How do you grip a protein surface where greasy side chains sit right beside charged ones? The site considered here, on proteasome assembly chaperone 3 from birds (Neognathae), mixes leucine, valine and methionine with lysine, arginine and asparagine across helices and loops. A binder has to cover the nonpolar parts without leaving polar groups cut off from both water and a partner.

The target sequence is: MAASPIVPSKRREEAVRGVRTEVVCTAFSNSILVVVTQYGKMGTLVYVDPDTVGDNIGRPSLSTKVLLGKDEPLVHVCAKNLVAFVSQEAGNKPVLLAMALKDKTMEGIQALREVIRSCQVW

The starting binder is a 120-residue nanobody: QGQLVESGGGLVQPGGSLRLSCADAGDHFEFFSMAWYRQAPGKERELVARIAADGRTDYADFVKGRFTISRDNAKSTLYLQMNSLKPEDTAMYYCARSDLMELTDNYDYWGQGTRVTVSA

This is the structural model for those sequences.
């Protein structure tokens, strides 16, 4: 008897603002993997953690840590904006994000979030 | 850590107007949602208005159309146009910034505030 996949996963490929884009979302038991690439490779690996205590008591804040790749301020901004909604909707699960972006503009990030949503597995 | 510097506060008569400014010395201002909060003596800090990176806005009920939040991304500056000021608007006004683009209740950086006093 075939069993349901233990690790649900969805993939989309489409042009986003003229740039060929691939997104994969995979749900693990206590985390979500998101891959967003516009170069056909996994790129920078960022850990997005919802368990950081912020100034607003009772609400988790997001922190980001570059696990692999160049650590620069724009990477953290892009990572938070790409997957904050994923973490929240998944029940405050951490997100492991692999990103390789050509379009790092505000409009590009907003468009990429819609593709990530089309790959919802949480 | 970005620096937020408010200005434009002062003493004004009831019914008067002020425009508050908040300059962000950091990079990438266009990615950040922003807000104005206020705190009167003996009271808790409360939201006045907030604006998303894409310009969508949300106002506290007490504003009732008297204040307008806006942003100029080219100048990395947030504004609060305050019209029809009342004595109960007297407070310290704080600029707040989030790393997120969308409207949020959570802000990562705060300015030192600018004082607004409304009295005859």

Nothing here was measured at the bench: the structures and all effects on binding are a model's predictions. Residues are numbered sequentially along each chain, not by an antibody scheme. Each candidate edits the baseline, meaning the best nanobody so far.

What happens with F31->G in CDR1 and A53->M in CDR2? The binder's F31 lies against target L74, V77, T105 and M106, and its A53 also meets M106. This candidate scores far below the baseline, and the model cannot place it reliably. Losing an aromatic ring from a nonpolar patch is a plausible cause, though the larger methionine could also be responsible.

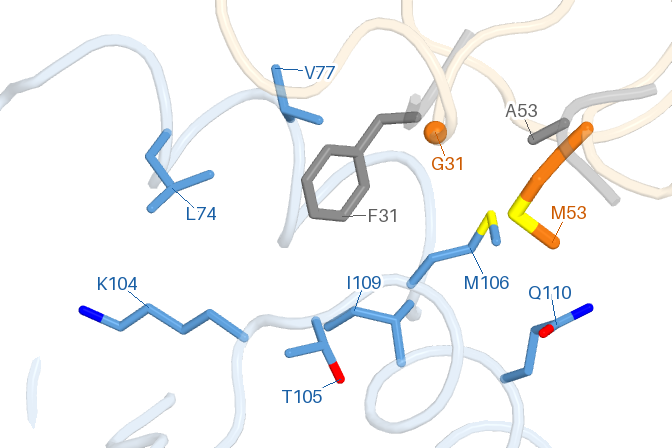
F31->G and A53->M near target L74, V77 and M106, with old side chains in gray, new ones in orange and target residues in blue. These views use one predicted model apiece and draw its polar contacts as dashes; the text counts only contacts that most of the models share.

How does L100->D fare in CDR3? The leucine rests against target K80 and N81. The edit drops the score far below the baseline and leaves no dependable binding geometry. An acid beside a lysine sounds attractive, but this spot probably needs nonpolar bulk, and stripping water from a carboxylate is costly.

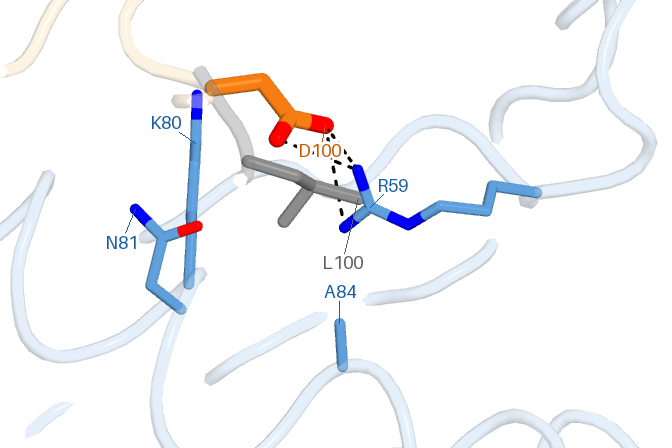
L100->D with target R59, K80, N81 and A84.

What about F32->M in CDR1 with D105->N in CDR3? The binder's F32 contacts target V77, while its D105 has no steady partner. The pair scores above the baseline, and both edits carry forward. M32 only grazes V77, and N105 brushes target R59. Such faint contacts do not explain the gain, and neither edit can be credited alone.

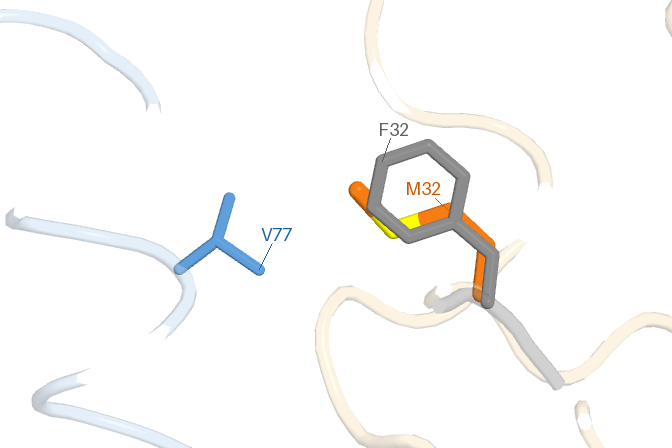
F32->M beside target V77.

Do E102->D and N106->E change the picture in CDR3? In the baseline, E102 forms a salt bridge with target R113, and N106 lies against target R59 and hydrogen bonds to it. The result scores below the baseline. D102 keeps the bridge, but E106 only skims target R59 and P60. The lost hydrogen bond may be the cost, or the shorter acid at 102 may pair less comfortably.

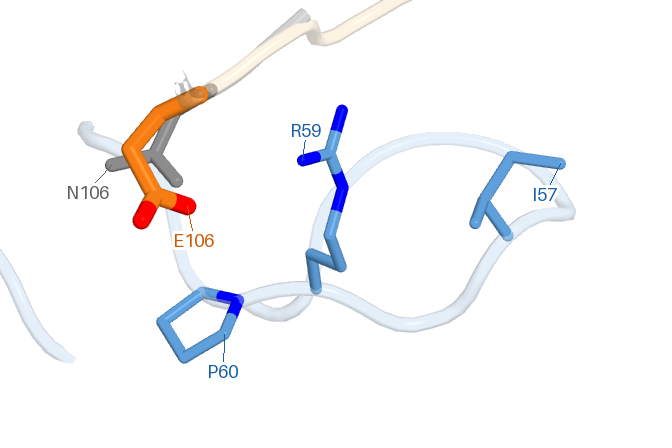
N106->E with target I57, R59 and P60.

What does M101->V do? This CDR3 methionine touches target N81, M106 and I109, and its backbone hydrogen bonds to N81. Valine scores far below the baseline. It keeps the backbone bond and the contacts with N81 and M106 but no longer reaches I109, which suggests that a short, branched side chain leaves useful space unfilled.

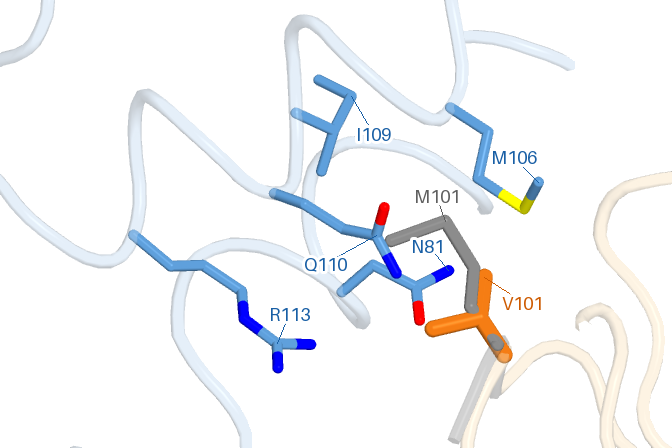
M101->V with target N81, M106 and I109.

And M101->W, together with A53->M? The binder's M101 spans target N81, M106 and I109, while A53 now only brushes M106. This combination scores far below the baseline. W101 keeps the old partners and M53 settles against M106, but the nanobody shifts. CDR3 picks up contacts, including a salt bridge from D108 to target K80, while the binder's H28 loses target L74 and its F31 loses L74 and V77. Extra bulk at either edited position may be levering CDR1 away.

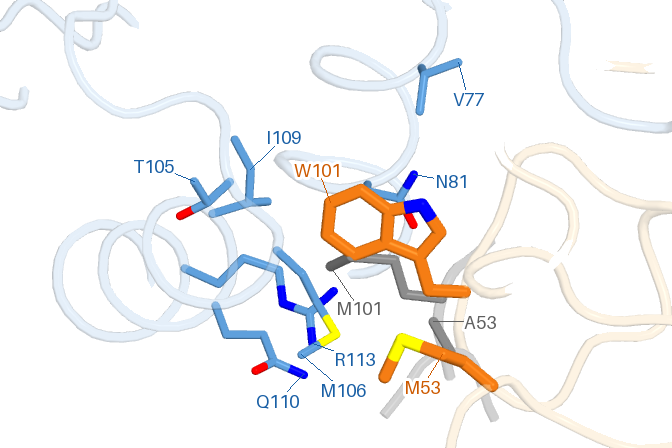
M101->W and A53->M with target V77, N81, M106 and I109.

Where do F31->L and D99->Y lead? The binder's F31 covers target L74, V77, T105 and M106. In CDR3, D99 makes a salt bridge to target K80 and a backbone hydrogen bond to N81. The candidate scores above the baseline and replaces it. L31 retains only V77 and M106, while Y99 keeps the backbone bond and spreads across target H76, V77 and K80. The binder's D108 takes over the bridge to K80. The design plausibly gains aromatic contact without giving up charge pairing, though the edits are not tested separately.

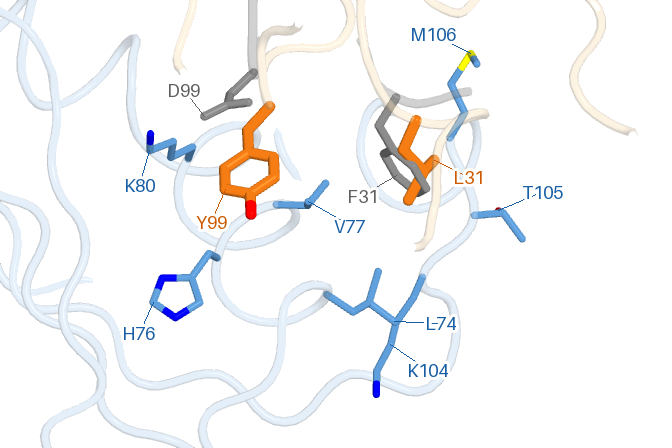
F31->L and D99->Y with target L74, H76, V77, K80 and M106.

How does CDR1 respond to H28->L? The histidine leans on target L74. With leucine, the score falls below the baseline, even though L28 touches both P73 and L74 on the target. The contacts do not account for this, a reminder that a greasier side chain is not automatically a better fit.

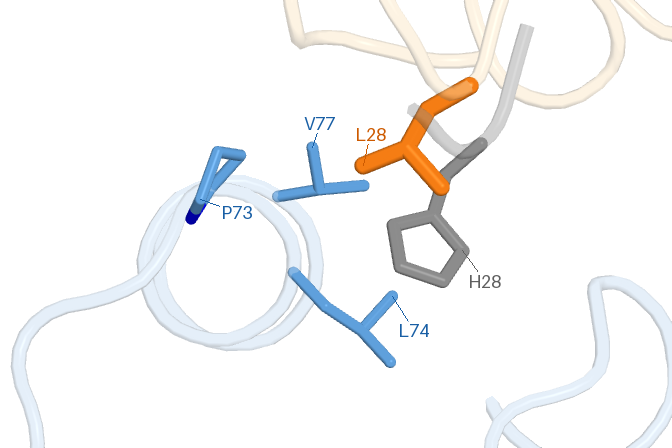
H28->L with target P73, L74 and V77.

What comes of Y99->I? The tyrosine covers target H76, V77 and K80. Isoleucine scores far below the baseline. It holds on to V77, K80 and the backbone bond to target N81, but loses H76. The reach and flat face of the ring seem to matter more than hydrophobicity alone.

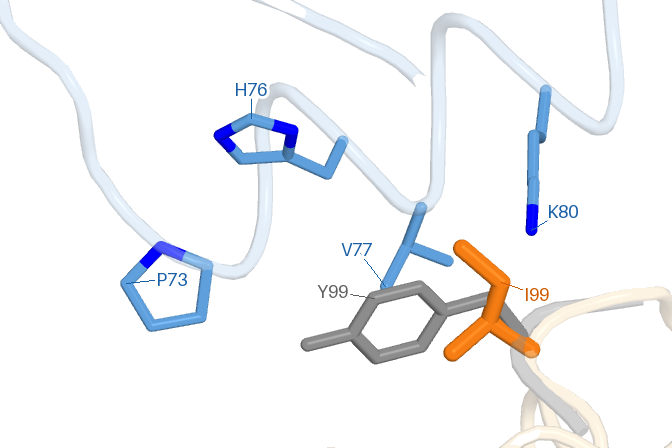
Y99->I with target P73, H76, V77 and K80.

What if L100->I and M101->D come together? The binder's L100 meets target K80 and N81, and its M101 meets N81, M106 and I109. The score lands far below the baseline, with no trustworthy placement on the target. Putting a charge against nonpolar side chains is a likely problem, although isoleucine's different branching may contribute.

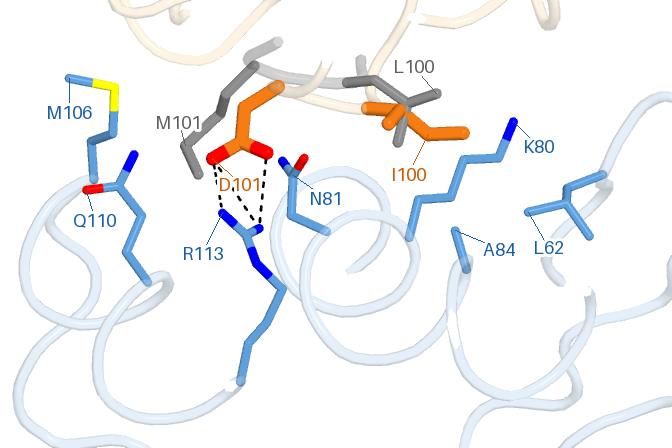
L100->I and M101->D with target K80, N81, A84 and M106.

How do L31->M and Y99->P compare with the baseline? The binder's L31 contacts target V77 and M106, and its Y99 contacts H76, V77 and K80. Together the edits score below it. M31 keeps only V77, P99 keeps K80 and the backbone bond to target N81, and the binder's D108 loses its salt bridge. The thinner interface probably explains the decline, but either edit could be behind it.

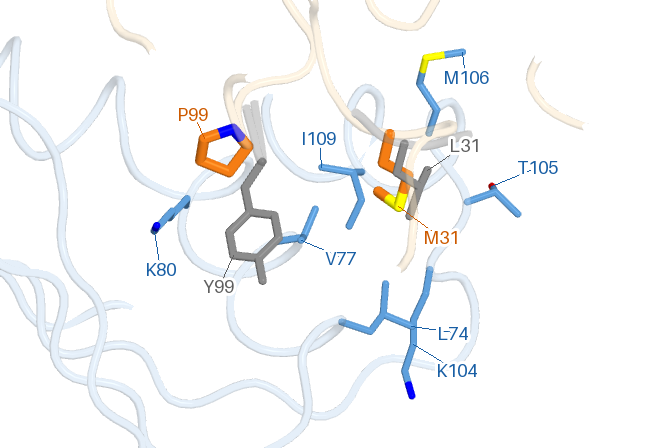
L31->M and Y99->P with target V77, K80 and M106.

Does N106->T make a difference? In the current baseline, this CDR3 asparagine makes only glancing contact with target R59. The candidate scores about level with the baseline, so the asparagine stays. T106 rests on target S61, and the binder's W110 picks up target I57, but these loop contacts apparently add little overall.

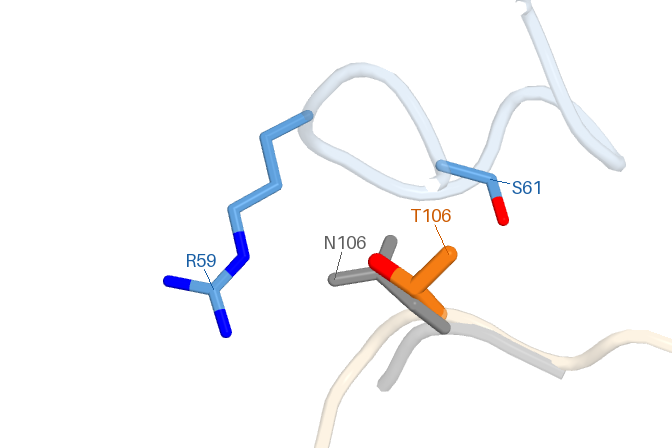
N106->T with target R59 and S61.

What is the effect of M101->Y? The methionine still sits against target N81, M106 and I109. Tyrosine scores above the baseline and is carried forward. It preserves those contacts and the backbone bond to N81, and adds target V77 and Q110. The ring likely fills the space between the helices more completely. Tryptophan may have been too large, but it came with A53->M, so that remains uncertain.

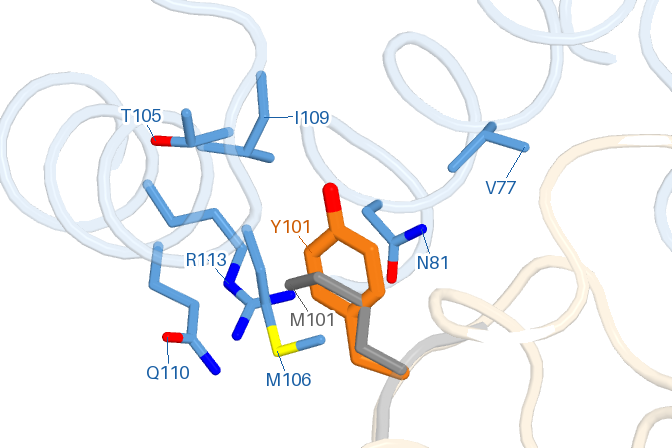
M101->Y with target V77, N81, M106, I109 and Q110.

How do E102->L and N106->I play out? The binder's E102 now hydrogen bonds to target Q110 as well as pairing with R113, while its N106 lightly touches target P60, L62 and K80. This candidate scores far below the baseline. L102 merely skims Q110, and I106 nestles against target P60, S61 and L62. Losing the glutamate's polar interactions is the likeliest reason, though the isoleucine cannot be cleared.

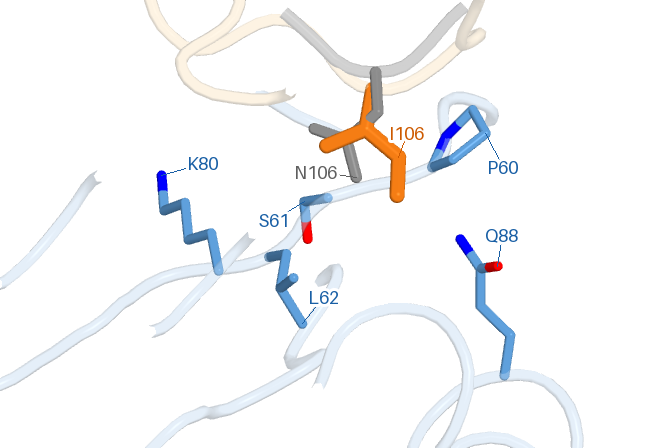
N106->I with target P60, S61, L62 and K80.

What follows from L100->D with Y101->V? The leucine contacts target K80 and N81, and the tyrosine contacts target V77, N81, M106, I109 and Q110. The pair scores far below the baseline, and the model finds no convincing way to seat it. Aspartate at 100 and valine at 101 each fared badly alone, so both probably contribute.

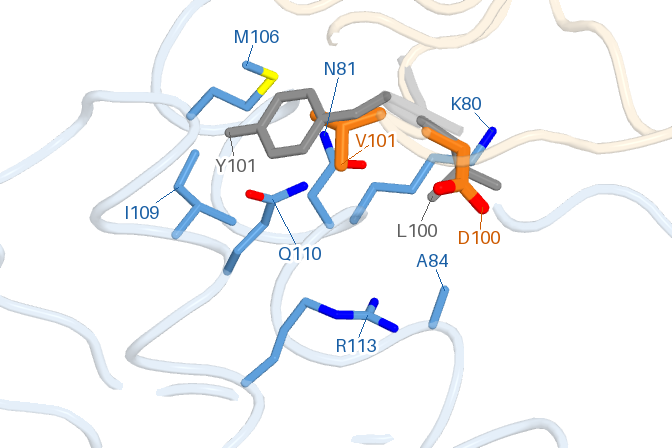
L100->D and Y101->V with target K80, N81, M106 and I109.

And what about Y101->A? The ring stretches from target V77 and N81 across to M106, I109 and Q110. Alanine scores far below the baseline. Only the backbone hydrogen bond to N81 survives, implying that much of this position's value lies in its side chain.

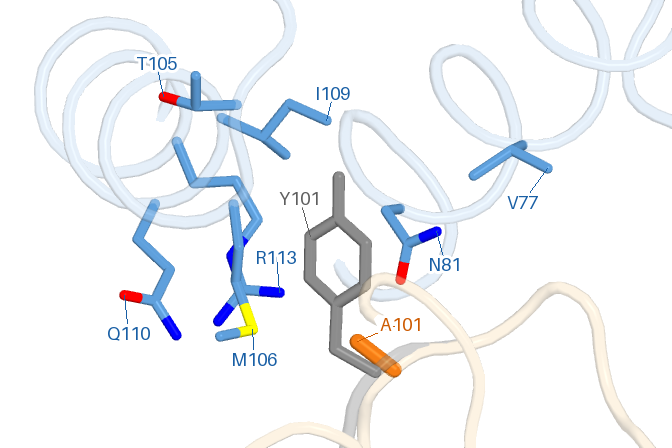
Y101->A with target V77, N81, M106, I109 and Q110.

The best design overall carries F31->L, F32->M, D99->Y, M101->Y and D105->N. It scores far above the starting nanobody, and its interface is predicted with moderate confidence.

Its sequence is: QGQLVESGGGLVQPGGSLRLSCADAGDHFELMSMAWYRQAPGKERELVARIAADGRTDYADFVKGRFTISRDNAKSTLYLQMNSLKPEDTAMYYCARSYLYELTNNYDYWGQGTRVTVSA

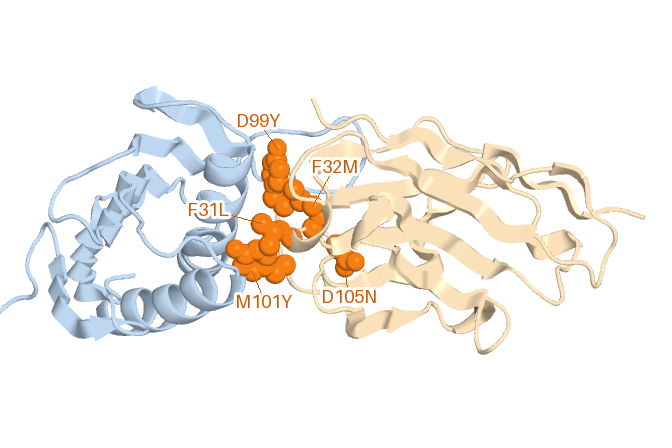
The final complex, with the target in pale blue, the binder in pale orange and side chains that differ from the start as orange spheres.

For this target, the predictions favor an interface carried by binder positions 99 to 102 in CDR3. Tyrosine suits 99, where it covers target H76, V77 and K80, and also 101, where it reaches from target V77 to I109 and Q110. Both hold target N81 through their backbones, with a leucine between them at 100. Acids serve the target's basic residues, with the binder's E102 pairing with R113 and its D108 with K80. In CDR1, the favored design keeps histidine at 28 against target L74 and a nonpolar side chain at 31 against target V77 and M106.

The predictions argue against aspartate at binder position 100, small side chains at 101, isoleucine at 99 and leucine at 28. Paired edits suggest, less firmly, avoiding glycine at 31, loss of the glutamate at 102, and added bulk at 53 and 101 together. The modelled preference is for rings that fit the helical surface, with acids placed alongside to meet its positive charges.